# Side-chain replacements in a nanobody against Sm D3

The target is small nuclear ribonucleoprotein Sm D3 from Stramenopiles: TVGVPISLLHEGEGRTVTVELKNGEVYRGHLAESEDSMNCQLSDVVLTQRDGQKAKLELVYVRGSQIKLVILPDILKNSPLLGKV

The starting binder is a nanobody (VHH): EVQLVESGGGVVQPGGSLRLSCAASGFTISYYTLYWYRQAAGIERELIASIDSYGDTNYVDSVKGRFTISRDNSENTMYLQMNSLRAEDTGLYYCTAKAIVVWGDGSAEDVEYWGQGTLVTVSS

Structure prediction before any mutation:
């Protein structure tokens, strides 16, 4: 049974998310898959490197152990099934 | 302590301009979606502009073309440039920072920070 924080990560699948790694790199793209260990597969990614340079990547797998944080879109709170409309 | 502090409000004539600032302390804005809301007397607070952590902006129709939201992550500050001000723009303007954050240790945070508001009065 996964806890609420991992369930929130899974709810981000199919949406644009931001993943900051412990090394300071930032990946922003579509969250194609996420695992309970926080491993994430991202597509259509813009990578912002530590020096600010940007690169485009088609598909990236990010190990959860390298993740500092994931920022999810706040629109997840506005699902018609989970809240008032 | 976490704070958002708005400034730059004042009294202007119709057609005038103001630039609002929202300075953050106790956290970095780089991870957050930032919003401006306004509230006129007797009316519910309304969202008028947003800028996400990537820099993508959205505006309600009533301010589109007149207001510009921006962020400066190095100064930890958000701005709202307001041009062509009208009487209906009068109100208390609030900045907000929101994020849903899942940390690497598996914890999560539903973050919503608000400022105290800065008053904009557009009077003829």
């Amino acid at each position: 049974t996964v806890g609420v924080p991992i369930s929130l990560l899974h709810e981000g699948e199919g949406r644009t998310v931001t993943v900051e790694l412990k090394n300071g790199e930032v990946y922003r793209g579509h969250l194609a898959e996420s695992e309970d260990s926080m491993n994430c597969q991202l597509s259509d990614v813009v990578l912002t490197q530590r020096d600010g340079q940007k690169a485009k990547l088609e598909l990236v797998y990010v190990r959860g152990s390298q993740i500092k944080l994931v920022i999810l879109p706040d629109i997840l709170k506005n699902s018609p099934l989970l809240g008032k409309v | 302590e976490v704070q958002l502090v708005e400034s730059g409000g004042g009294v202007v004539q119709p057609g005038g301009s103001l630039r609002l600032s929202c300075a953050a302390s106790g956290f970095t804005i780089s991870y957050y979606t930032l919003y401006w809301y306004r509230q006129a007397a007797g009316i519910e607070r309304e969202l008028i502009a947003s800028i996400d952590s990537y820099g993508d902006t959205n505006y309600v129709d009533s301010v589109k073309g007149r207001f510009t939201i921006s962020r400066d992550n190095s100064e930890n500050t958000m701005y709202l440039q307001m041009n062509s001000l009208r009487a209906e723009d009068t109100g208390l303007y609030y900045c907000t920072a929101k994020a849903i954050v899942v940390w690497g240790d598996g914890s999560a945070e539903d973050v919503e920070y608000w400022g105290q508001g800065t008053l904009v009065t557009v009077s003829s």

The site combines strand and helical surfaces. The binder's third complementarity-determining region (CDR3) pairs its backbone with target Lys68, Val70 and Leu72, and rests side chains against target Pro5, Met38 and Leu69. CDR1 meets target Ile71 and Asp74, while CDR2 meets target Arg28. Numbering is sequential along each chain and follows no antibody scheme.

All structures and outcomes are computed rather than measured, with each effect drawn from a comparison of predicted interfaces. Every trial starts from the baseline, the best design so far.

## Trial 1

Changing binder tyrosine 54 to tryptophan and serine 107 to phenylalanine leaves the modelled interface about as good as before. Although the pose shifts, Trp54 in CDR2 still lies against target Arg28, and Phe107 in CDR3 only grazes target Pro5, as serine does. The larger rings find no new partners, and neither is kept.

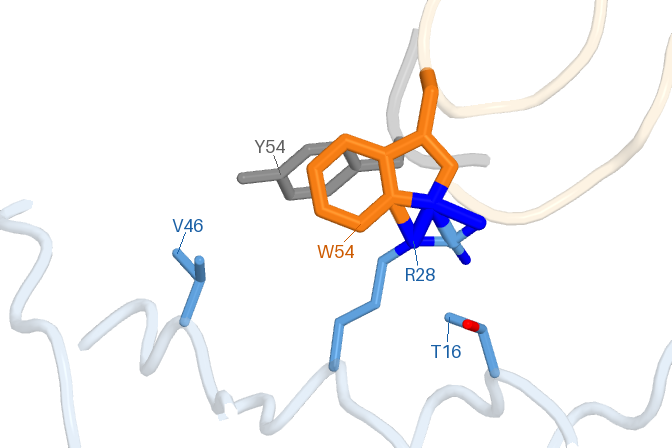
Tyrosine 54 to tryptophan near target Thr16, Arg28 and Val46, with the old side chain gray, the new one orange and target residues blue. In every panel, a dashed line is a polar contact in that particular model; only those that persist from model to model count as bonds in the text.

## Trial 2

With tyrosine 54 to aspartate and isoleucine 100 to leucine, the binder is about as likely to bind, by the model. Asp54 exchanges packing against target Arg28 for a salt bridge. In CDR3, Leu100 retains the backbone hydrogen bond and packing with target Leu72 and also reaches Leu76. These contacts bring no net advantage, so the baseline stays.

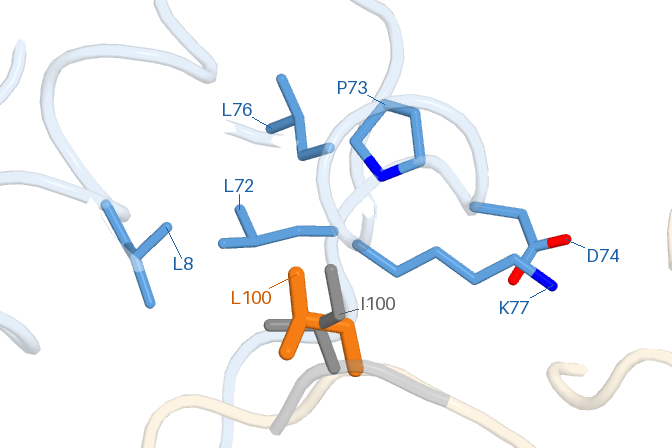
Isoleucine 100 to leucine among target Leu8, Leu72 and Leu76.

## Trial 3

Binder isoleucine 100 to valine and tryptophan 103 to leucine make the modelled interface deteriorate. The original CDR3 residues lie against target Leu72 and Leu69, respectively, but the variant cannot be placed reliably. Shrinking both side chains may remove too much hydrophobic surface, though their effects cannot be separated. Both replacements are dropped.

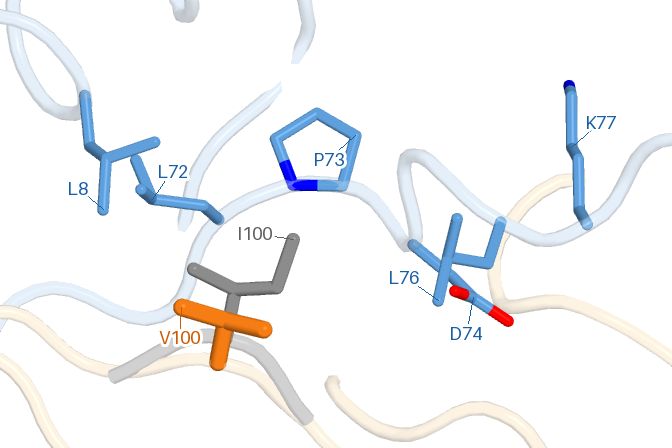
Isoleucine 100 to valine beside target Leu8, Leu72 and Leu76.

## Trial 4

Binder aspartate 52 to asparagine and serine 107 to glycine make little difference to the modelled interface. Position 52 in CDR2 has no persistent target partner in either form, and Gly107 gives up only a glancing contact with target Pro5. Both positions appear peripheral, and the baseline stands.

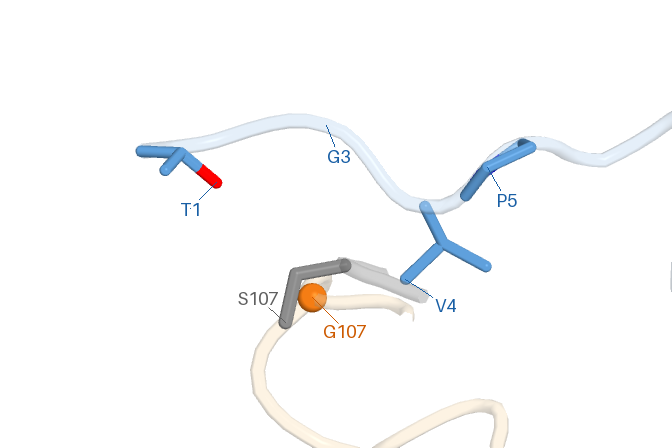
Serine 107 to glycine near target Gly3, Val4 and Pro5.

## Trial 5

Combining binder tyrosine 54 to tryptophan with isoleucine 100 to leucine leaves the modelled interface level with the baseline. Trp54 touches target Thr16 as well as Arg28. Leu100 holds its interactions with target Leu72 and adds Leu8, Leu76 and Lys77. More contacts need not mean a better prediction, and the pair is set aside.

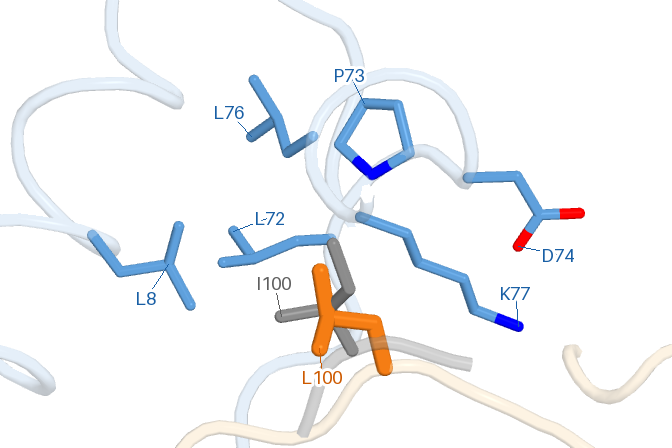
Isoleucine 100 to leucine with target Leu8, Leu72, Leu76 and Lys77.

## Trial 6

Valine 102 to proline makes the binder far less likely to bind, by the model. In CDR3, Val102 touches target Met38 and forms a backbone hydrogen bond with target Val70; the variant has no dependable pose. Proline lacks an amide hydrogen and restricts the backbone, so it probably disrupts this strand pairing. Valine stays.

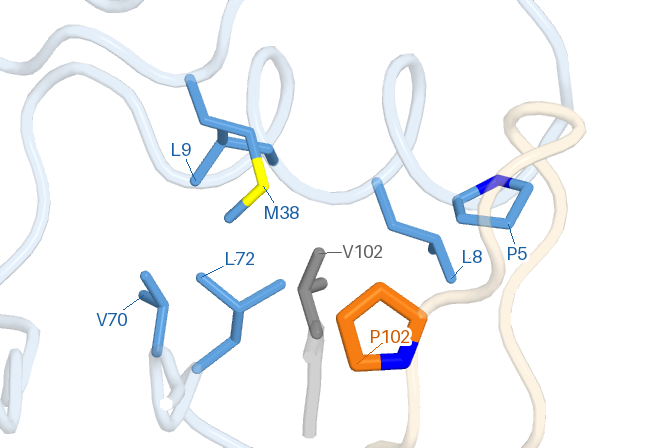
Valine 102 to proline, laid onto the earlier design's pose, near target Pro5, Met38 and Val70.

## Trial 7

After binder glycine 104 to proline and aspartate 110 to proline, the modelled interface deteriorates. In the baseline CDR3, Gly104 bonds backbone to backbone with target Lys68, while Asp110 hardly reaches target Lys77. The variant's placement is uncertain. Disturbed pairing at position 104 is plausible, but either proline could distort the loop, and neither is retained.

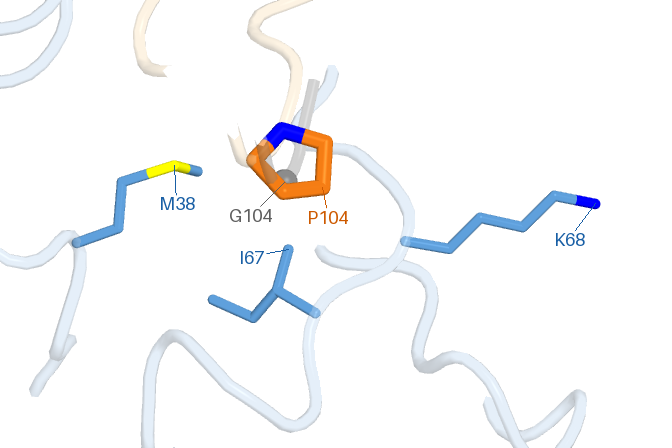
Glycine 104 to proline beside target Met38, Ile67 and Lys68.

## Trial 8

Binder isoleucine 100 to threonine and aspartate 110 to alanine leave the predicted likelihood of binding about the same. Threonine, branched like isoleucine, preserves the backbone bond and packing with target Leu72. Ala110 trades a faint contact with target Lys77 for packing against Leu82. The replacements may be neutral or may offset each other; the baseline is unchanged.

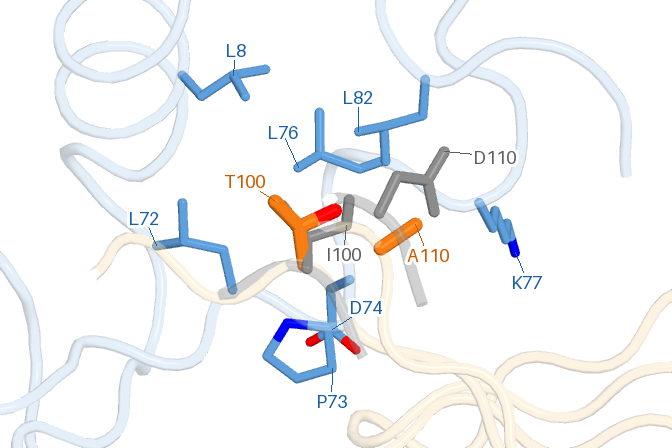
Isoleucine 100 to threonine and aspartate 110 to alanine near target Leu72, Lys77 and Leu82.

## Trial 9

With binder tyrosine 54 to glutamate and glycine 104 to serine, the modelled interface neither improves nor deteriorates appreciably. Where tyrosine leans on target Arg28, Glu54 forms a salt bridge, and it also touches and hydrogen-bonds to target Thr16. Ser104 keeps the backbone bond to target Lys68 and adds packing there. The pose shifts, and the contacts do not explain the lack of gain. Neither replacement is kept.

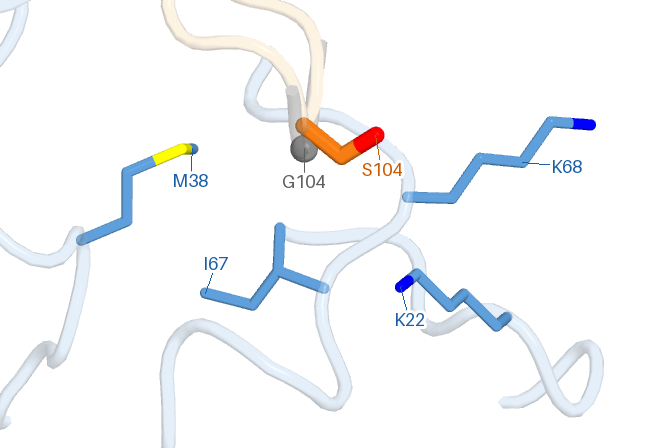
Glycine 104 to serine near target Lys22, Met38 and Lys68.

## Trial 10

Binder glycine 106 to tyrosine and alanine 108 to tyrosine, both in CDR3, improve the modelled interface. Gly106 only skims target Pro5 and Met38, whereas Tyr106 covers Ile6 and Met38 and hydrogen-bonds to the Ser37 backbone. Position 108 extends from target Pro5 alone to Val4, Leu8 and Leu82 as well.

Nearby, binder Ile100 gains target Leu76 and binder Trp103 gains target Lys68, while binder Val102 loses target Met38. The rings probably help by burying hydrophobic surface around the target's N-terminal helix. Both enter the baseline.

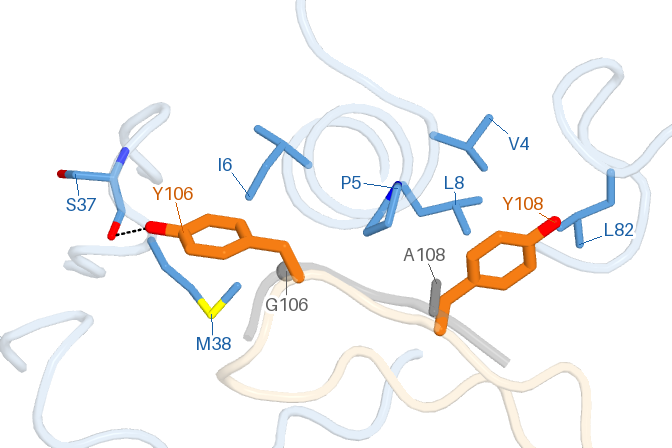
Glycine 106 to tyrosine and alanine 108 to tyrosine with target Val4, Pro5, Ile6, Leu8 and Met38.

## Trial 11

Serine 53 to threonine and tryptophan 103 to tyrosine make the binder more likely to bind, by the model. Thr53 in CDR2 keeps the hydrogen bond to target Arg28. Tyr103 stays against target Leu69 but leaves Lys68, and binder Tyr54 gains a hydrogen bond to target Thr16. A better seating of CDR2 may contribute, though neither replacement can be credited alone. Both are carried forward.

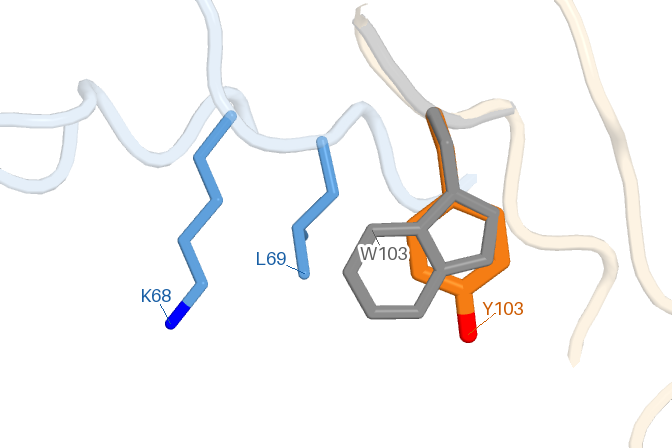
Tryptophan 103 to tyrosine beside target Lys68 and Leu69.

## Trial 12

When binder tyrosine 103 goes to phenylalanine and tyrosine 108 to alanine, the modelled interface deteriorates. Phe103 still meets target Leu69, but Ala108 retains only target Pro5, giving up Val4, Leu8 and Leu82. Target Asp74 also loses a hydrogen bond from binder Thr33 and packing from binder Tyr35. Removing the ring at 108 is the likelier cause, although it is not isolated. Both tyrosines stay.

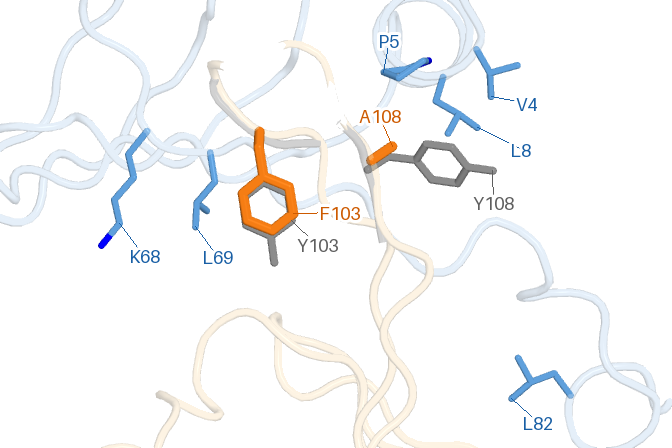
Tyrosine 103 to phenylalanine and tyrosine 108 to alanine near target Pro5, Leu8, Leu69 and Leu82.

## Trial 13

Binder aspartate 110 to tyrosine improves the modelled interface. Aspartate scarcely contacts target Lys77, whereas tyrosine lies against it. Lysine has a long hydrocarbon stem beneath its charge, and a ring along that stem may be worth more than a loosely placed opposite charge. Tyr110 joins the baseline.

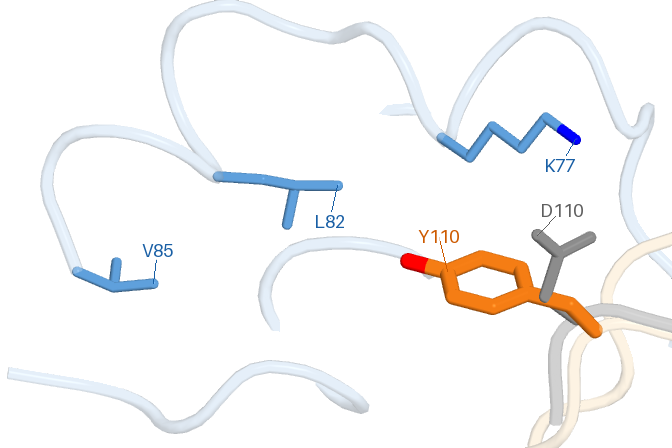
Aspartate 110 to tyrosine near target Lys77, Leu82 and Val85.

## Trial 14

With tyrosine 32 to histidine and tyrosine 54 to phenylalanine, the binder is less likely to bind, by the model. His32 in CDR1 loses a marginal contact with target Ile71. Phe54 touches target Thr16 and Arg28 but lacks tyrosine's hydrogen bond to the Thr16 backbone, and binder Thr53 loses its bond to Arg28. These polar losses may explain the result, though His32 could contribute. The baseline stands.

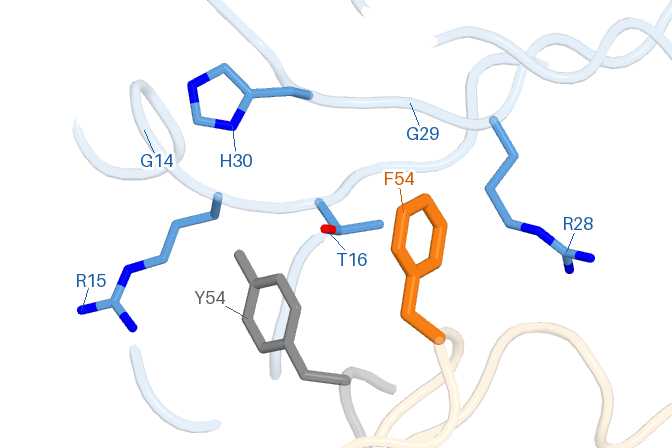
Tyrosine 54 to phenylalanine near target Arg15, Thr16 and Arg28.

## Trial 15

Binder isoleucine 100 to threonine and tyrosine 106 to leucine make the modelled interface deteriorate sharply. In this baseline, Ile100 contacts target Leu8, Leu72, Pro73, Asp74, Leu76 and Lys77; threonine keeps only Leu8 and Leu72, including the backbone bond. Leu106 retains target Ile6 but loses Met38 and the bond to Ser37.

Although binder Val102 regains target Met38, binder Thr33 and Tyr35 lose contacts with target Asp74, as does binder Tyr110 with target Lys77. Since Thr100 is tolerated in trial 8, the damage may reflect Leu106, the changed surroundings or both. The pair is discarded.

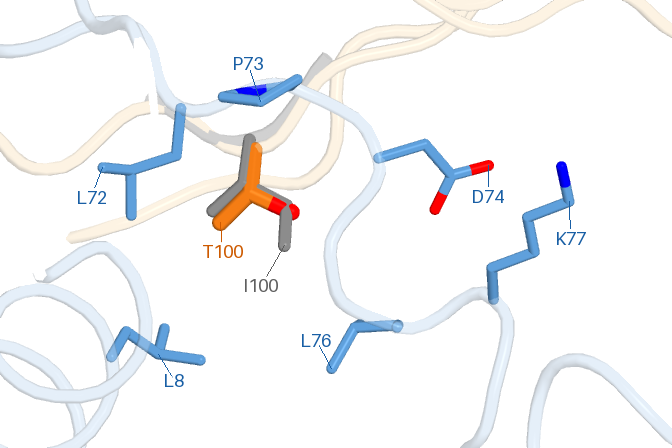
Isoleucine 100 to threonine among target Leu8, Leu72, Leu76 and Lys77.

## Trial 16

Valine 102 to methionine leaves the binder less likely to bind, by the model. The backbone bond to target Val70 survives, but packing moves from target Pro5 and Leu8 to Pro5, Leu9 and Met38. Binder Thr53 also loses its bond to target Arg28. Compact, strand-favoring valine may seat the loop better than long, flexible methionine, and it is retained.

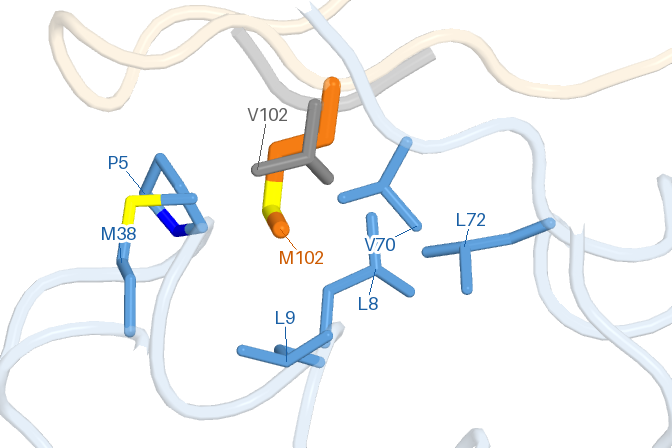
Valine 102 to methionine with target Pro5, Leu8, Leu9, Met38 and Val70.

## Trial 17

Following binder serine 30 to alanine and tyrosine 54 to glutamate, the modelled interface improves. Position 30 in CDR1 only brushes target Arg28 in either form. Glu54 exchanges tyrosine's contacts with target Thr16 for a salt bridge to Arg28. Charge pairing is a plausible cause, but acidic residues here bring no net gain in trials 2 and 9, so the benefit may depend on context or involve Ala30. Both replacements enter the baseline.

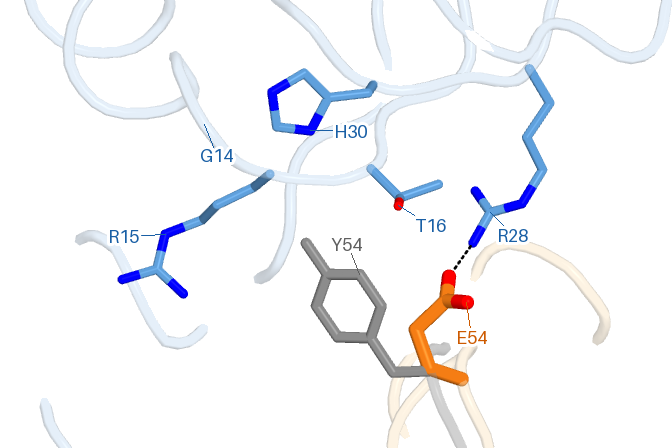
Tyrosine 54 to glutamate near target Arg15, Thr16 and Arg28.

## Trial 18

Binder tyrosine 106 to tryptophan leaves the modelled interface about equally favorable. Trp106 keeps target Ile6 and Met38 and adds Pro5 and Leu9, but forfeits the hydrogen bond to the Ser37 backbone. Broader packing seems to balance the lost bond, and Tyr106 stays.

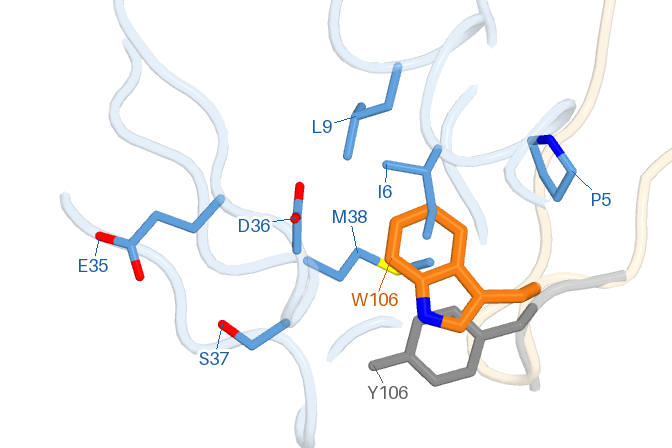
Tyrosine 106 to tryptophan with target Pro5, Ile6, Leu9, Ser37 and Met38.

## The resulting design

The best design overall is the baseline from trial 17: EVQLVESGGGVVQPGGSLRLSCAASGFTIAYYTLYWYRQAAGIERELIASIDTEGDTNYVDSVKGRFTISRDNSENTMYLQMNSLRAEDTGLYYCTAKAIVVYGDYSYEYVEYWGQGTLVTVSS

It differs from the start by Ala30, Thr53, Glu54, Tyr103, Tyr106, Tyr108 and Tyr110. Its interface is confidently predicted, and it is far more likely to bind than the starting nanobody, by the model.

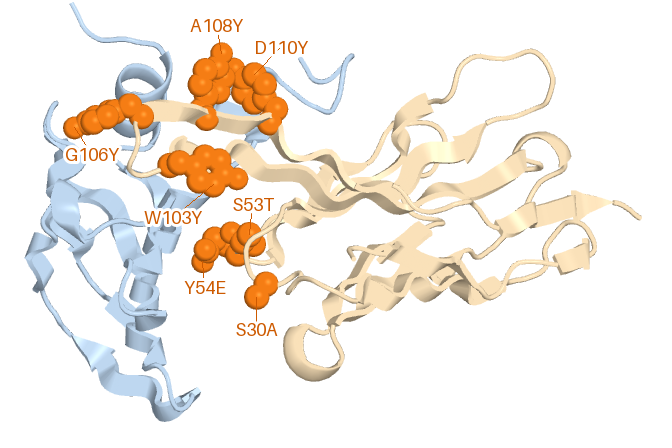
The final complex, with the target pale blue, the binder pale orange and side chains that differ from the start as orange spheres.

## What this target wants from a binder

The predictions favor a CDR3 whose positions 100, 102 and 104 pair with the backbone of target Leu72, Val70 and Lys68. Isoleucine suits binder position 100, with leucine tolerated in the starting background. Compact valine suits 102, an aromatic ring at 103 covers target Leu69, and a small residue fits 104.

Beyond this strand, the predictions favor large rings: tyrosine or tryptophan at binder 106 against target Ile6 and Met38, tyrosine at 108 against target Val4, Pro5 and Leu8, and tyrosine at 110 along target Lys77. Polar contacts complete the modelled interface, with binder Thr53 and Glu54 engaging target Arg28, and binder Thr33 and Tyr35, neither varied here, bonding to target Asp74.

The binder changes to avoid, by the model, are proline in the paired strand and methionine at 102. Smaller, nonaromatic side chains at 103, 106 and 108 and phenylalanine at 54 also look unfavorable, although that evidence comes only from paired replacements.